Interviewer: A lone tyrosine sits on a strand in the site this nanobody faces, on a putative endonuclease from Thorsellia anophelis.

The target is: MIIINDSTSNPITNTDWCLYMIEDRYESIYTGITNNLTKRFLAHQKGKGAKALRGKSPLRIVYVLTELTHKKAAQLEYKIKQLPRAQKLKIILGEFNPLELI

The starting nanobody, numbered sequentially, is: QVQLVESGGGLVQAGGSLRLSCAASGFTGDNYQMAWYRQAPGKEREWVAAINVITGVTRYADSVKGRFTISRDNAKNTVYLQMNSLKPEDTAVYYCNVQPLSGSSSGPPYWGQGTQVTVSA

Designer: Every structure and effect here comes from computational prediction, with nothing measured. Each variant mutates the nanobody and is compared with the parent, the best design so far.

Interviewer: In CDR3, G103 makes a backbone-to-backbone hydrogen bond with target T66. Tell me whether G103->A affects binding.

Designer: It doesn't appear to in the prediction, so the parent stays. Alanine keeps that bond, suggesting a methyl group fits, although binder V57 and S104 lose their packing against target V62 and E67.

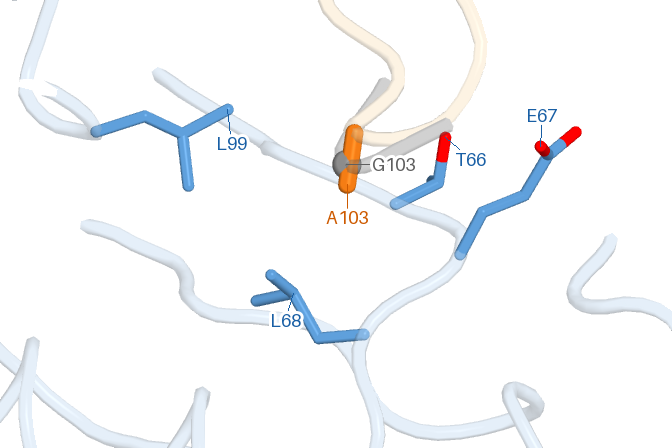
G103->A beside target T66, E67 and L68, with the old side chain gray, the new one orange and target residues blue. In every panel, a dashed line is a polar contact in that particular model; the text goes by what most predictions agree on, which may be fewer bonds.

Interviewer: How would you describe the impact of G103->I, at the same contact with target T66?

Designer: Strongly negative, by prediction. The nanobody can no longer be placed reliably. A branched side chain may be too bulky where the two backbones meet.

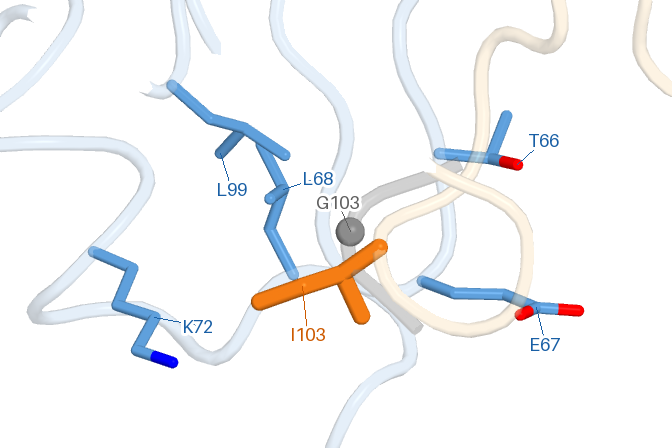
G103->I with target T66, E67, L68 and K72.

Interviewer: T58 in CDR2 has no steady contact with the target. Rate T58->F: helps, hurts, or neutral?

Designer: Neutral, as modelled. The ring only grazes target R60, and binder S104 stops packing against target E67. The position probably offers little surface to bury.

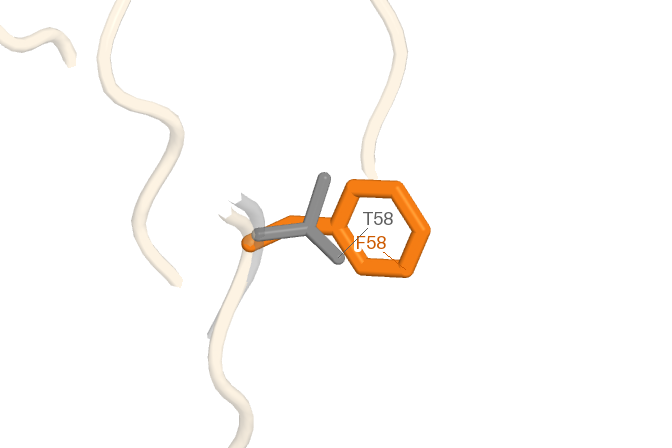
T58->F, with no target residue near enough to draw.

Interviewer: T55, also in CDR2, rests against target I61. Does T55->W affect binding?

Designer: It isn't predicted to. Tryptophan spreads over target M1, L37, I61 and V64. Elsewhere, contacts form with target G94, E95 and N97, while binder S104 loses its packing. The added contacts don't explain the unchanged result, and threonine stays.

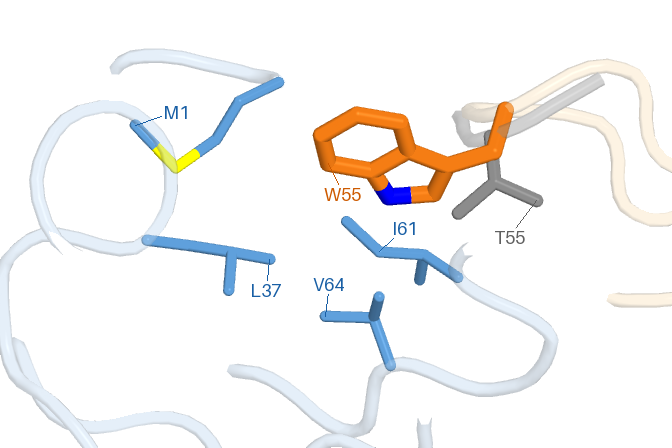
T55->W among target M1, L37, I61 and V64.

Interviewer: L101 in CDR3 lies against target Y63, and its backbone hydrogen-bonds to target T66. What is the impact of L101->Y?

Designer: Predicted binding is much weaker, with no dependable arrangement of the complex. The longer, rigid ring may not fit beside target Y63 while the backbones stay paired.

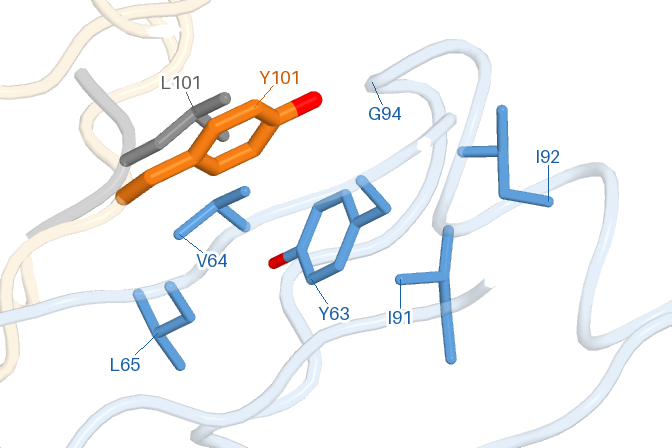
L101->Y with target Y63, L65, I91 and I92.

Interviewer: Back at binder T58, which lacks a steady partner, how do you rate T58->S?

Designer: Neutral in the prediction. Serine just brushes target R60, as phenylalanine does. With small and large replacements behaving alike, this side chain seems peripheral.

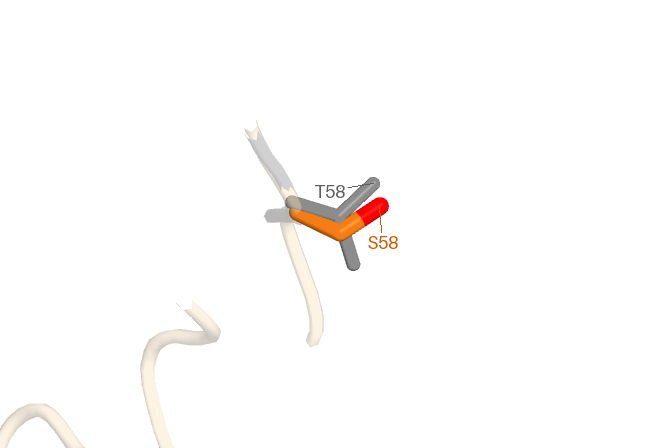
T58->S, with no target residue within drawing range.

Interviewer: N31 in CDR1 hydrogen-bonds to target T66 and the backbone of target V64. Tell me whether N31->T affects binding.

Designer: It seems to: predicted binding weakens. The placement becomes uncertain, so new contacts can't be read. Threonine is shorter and lacks the amide, so it probably cannot bridge both partners.

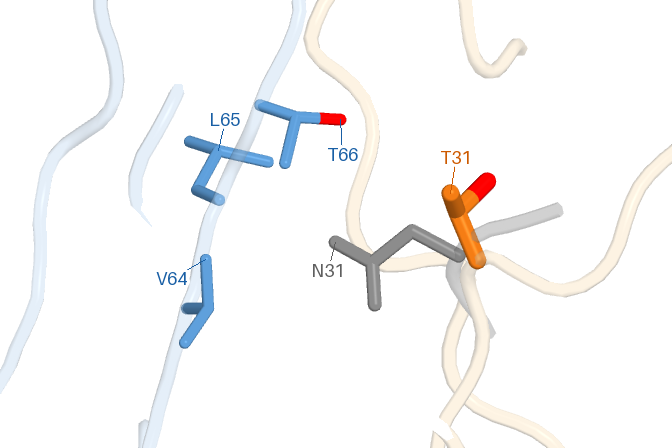
N31->T beside target V64, L65 and T66.

Interviewer: How would you describe G103->W, replacing the glycine that pairs with the backbone of target T66?

Designer: Negative, most likely, and no trustworthy pose is predicted. Alanine is tolerated while isoleucine and tryptophan are not, which suggests limited room. Size alone doesn't explain why isoleucine fares worse.

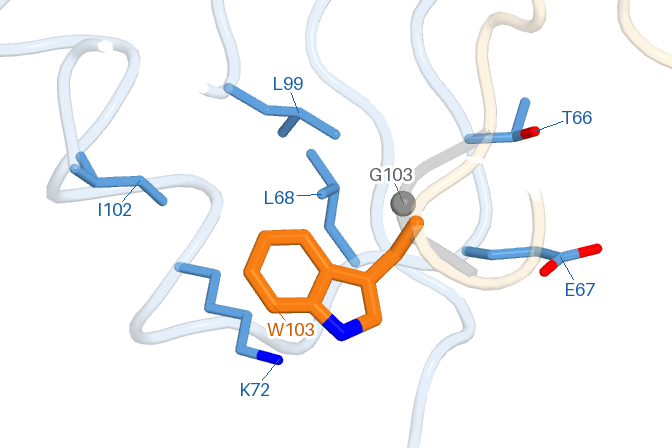
G103->W with target T66, E67, L68, K72 and L99.

Interviewer: V57 in CDR2 touches target R60 and V62. Does V57->Y help, hurt, or do neither?

Designer: It helps predicted binding, and this variant becomes the parent. Tyrosine has the same partners, but its broad ring may cover the valine and the arginine's hydrocarbon stem better. The backbone of binder S105 also gains a hydrogen bond to target N97, while binder S104 loses its packing.

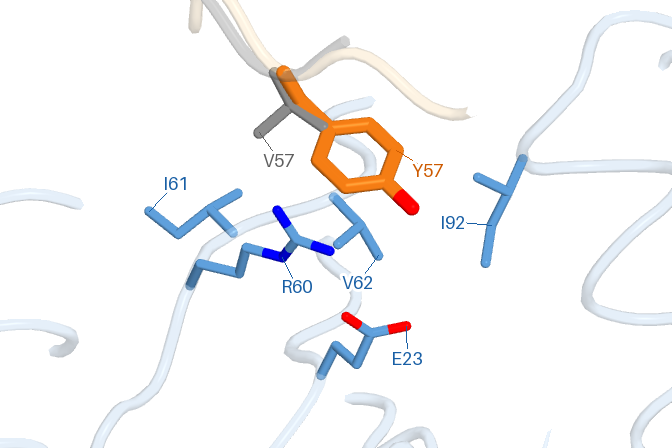
V57->Y near target E23, R60, V62 and I92.

Interviewer: Q33 in CDR1 hydrogen-bonds to the backbone of target I92 and L93, and leans on that leucine. Does Q33->L change binding?

Designer: Apparently not, as computed, so glutamine stays. Leucine keeps the packing but gives up those bonds, and binder S105 loses its bond to target N97. The glutamine's bonds may add little, or hydrophobic contact may compensate.

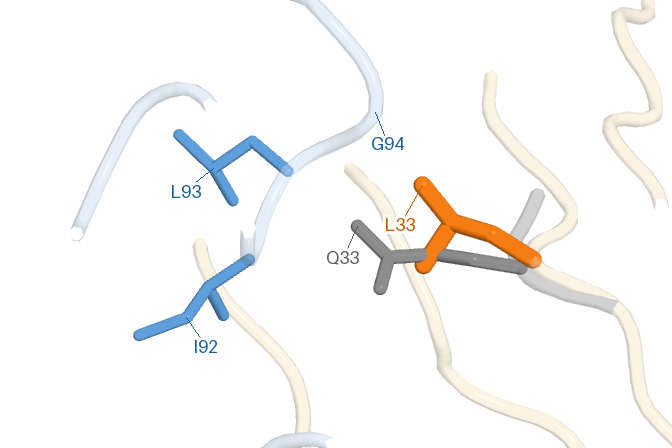
Q33->L beside target I92, L93 and G94.

Interviewer: The parent's Y57 lies against target R60 and V62. What impact does Y57->A have?

Designer: A negative one, the prediction says. Alanine scarcely reaches target R60, I61 and V62, and binder N31 loses its bond to target V64. Together, alanine, valine and tyrosine suggest that covering this patch matters.

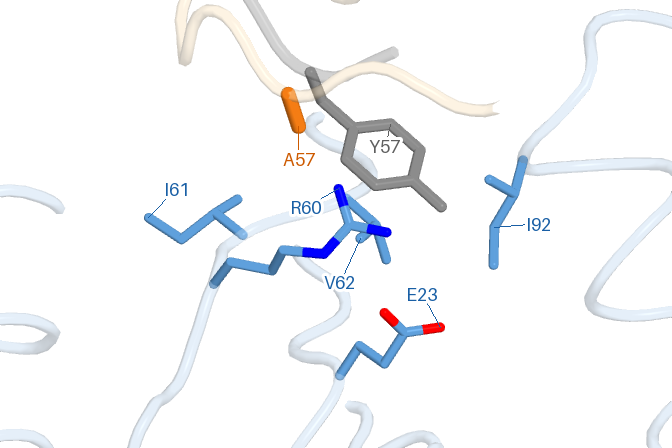
Y57->A with target R60, I61 and V62.

Interviewer: Binder L101 now touches target Y63 and L65, with its backbone still bonded to target T66. Rate L101->I.

Designer: It hurts badly in the prediction, leaving no reliable pose. Isoleucine is similarly hydrophobic but branches next to the backbone, so shape is the likely problem.

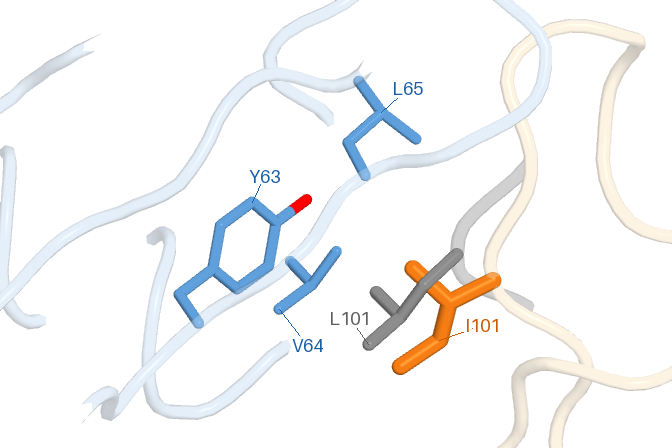
L101->I beside target Y63, V64 and L65.

Interviewer: S105 in CDR3 bonds through its backbone to target N97. Tell me whether S105->R affects binding.

Designer: No real change is predicted, and the mutation isn't kept. Arginine trades that bond for a salt bridge with target E67. Binder S104 regains its packing, and binder R59 is no longer near the like-charged target R85. Water may compete with the new bridge, limiting its value.

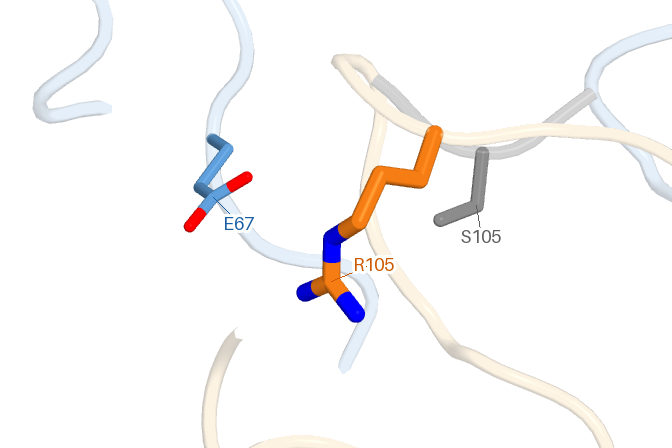
S105->R with target E67.

Interviewer: How would you describe L101->E, at the leucine that meets target Y63 and L65?

Designer: Negative, as modelled. Glutamate keeps the backbone bonds and both touches and hydrogen-bonds to target Y63, but loses target L65. Binder R59 picks up target L89 yet loses its salt bridge to target E23, and binder N31 and S105 lose bonds to target T66 and N97. Burying a charge here is probably costly.

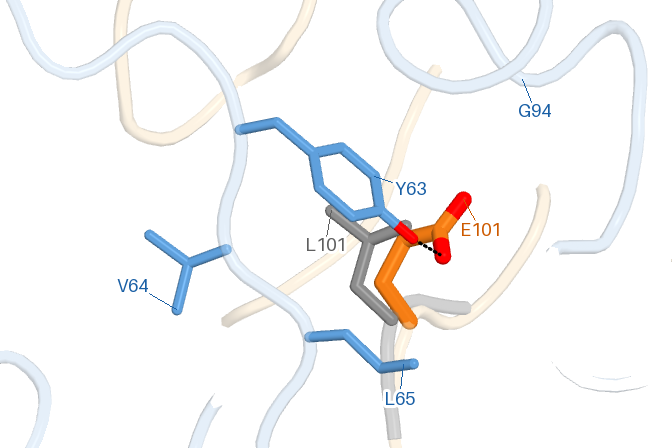
L101->E near target Y63, V64, L65 and G94.

Interviewer: Q99 in CDR3 sits against target G94. Rate Q99->R: helps, hurts, or neutral?

Designer: It's predicted to help, and joins Y57 in the parent. Arginine hydrogen-bonds to the backbone of target G94 and lies along target N97. Binder Q33 also gains a bond to that glycine, while binder S105 loses its own to target N97. A long hydrogen-bond donor plausibly suits this loop's available carbonyl.

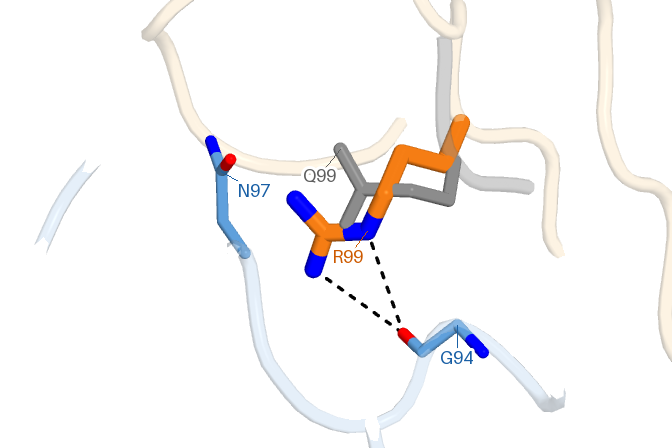
Q99->R beside target G94 and N97.

Interviewer: Binder L101 still contacts target Y63 and L65. Does L101->Q affect binding?

Designer: It seems to: modelled binding weakens. Glutamine retains target Y63 and the backbone bonds to target T66, but loses target L65. Since it is uncharged, glutamate's charge is unlikely to be the whole story, as both lose hydrophobic packing.

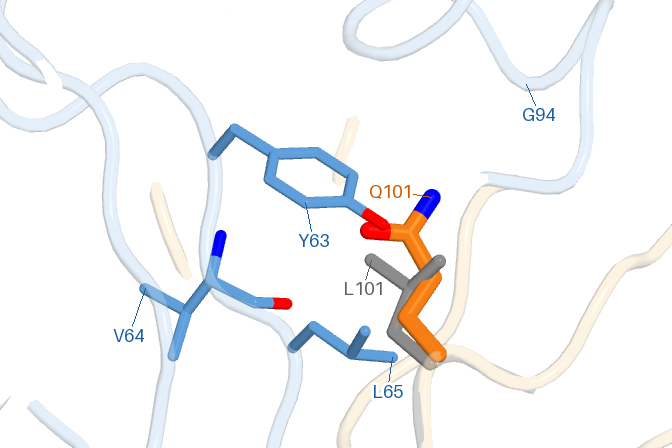
L101->Q with target Y63, V64, L65 and G94.

Interviewer: Binder Q33 now bonds to the backbone of target I92 and G94 and touches target L93. How would you describe the impact of Q33->I?

Designer: Strongly positive, by prediction, so it is carried forward. Isoleucine exchanges the hydrogen bonds for packing against target Y63, L93 and G94. Binder S105 recovers its bond to target N97, and binder S102 stops packing against target E67. Branching near the backbone may fill a space that leucine misses, though the leucine variant has a parent without R99, so the comparison is imperfect.

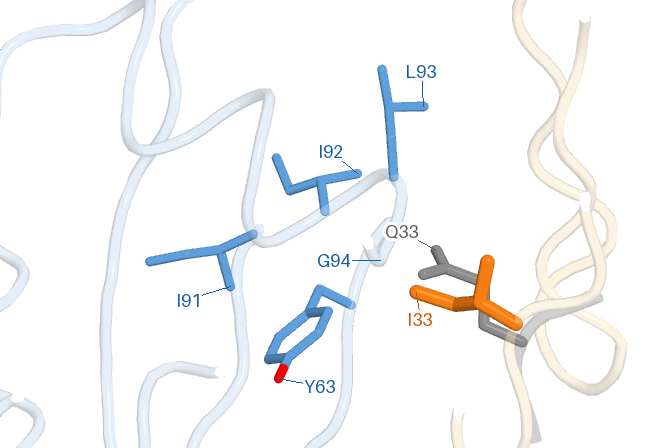
Q33->I among target Y63, I92, L93 and G94.

Interviewer: Which design comes out best overall?

Designer: The one carrying V57->Y, Q99->R and Q33->I. Its predicted binding is far better than the starting nanobody's, and its interface is modelled with confidence.

Its sequence is: QVQLVESGGGLVQAGGSLRLSCAASGFTGDNYIMAWYRQAPGKEREWVAAINVITGYTRYADSVKGRFTISRDNAKNTVYLQMNSLKPEDTAVYYCNVRPLSGSSSGPPYWGQGTQVTVSA

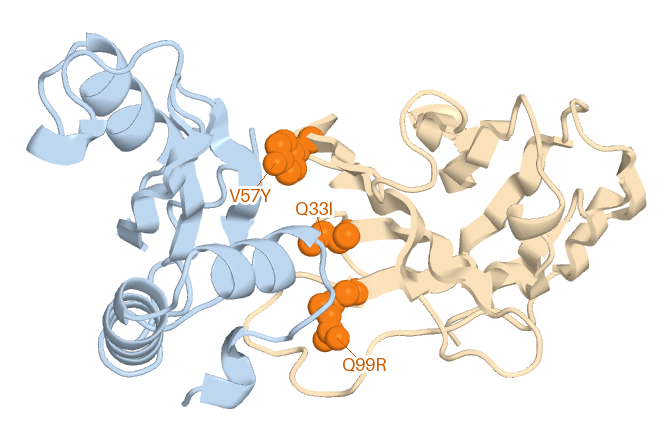
The whole final complex, with the target pale blue, the binder pale orange and the side chains that differ from the start as orange spheres.

Interviewer: What does this target want from a binder?

Designer: The predictions favor closely fitted hydrophobic side chains around target Y63: leucine at binder position 101, which also reaches target L65, and isoleucine at 33, which also reaches target L93. They favor a broad ring at binder 57, over target R60 and V62. In the final model that tyrosine also touches target I92 and hydrogen-bonds to target E23.

The favored polar contacts largely involve the target's backbone. Binder R99 bonds to target G94, binder N31 to target V64, and the backbone at binder 101 and 103 to target T66, with glycine or alanine acceptable at 103.

On the binder, the predictions argue against bulk at 103, threonine at 31, alanine at 57, and swapping L101 for a polar residue, tyrosine or even isoleucine. The mutations at 55, 58 and 105 bring no expected gain, even when they add contacts.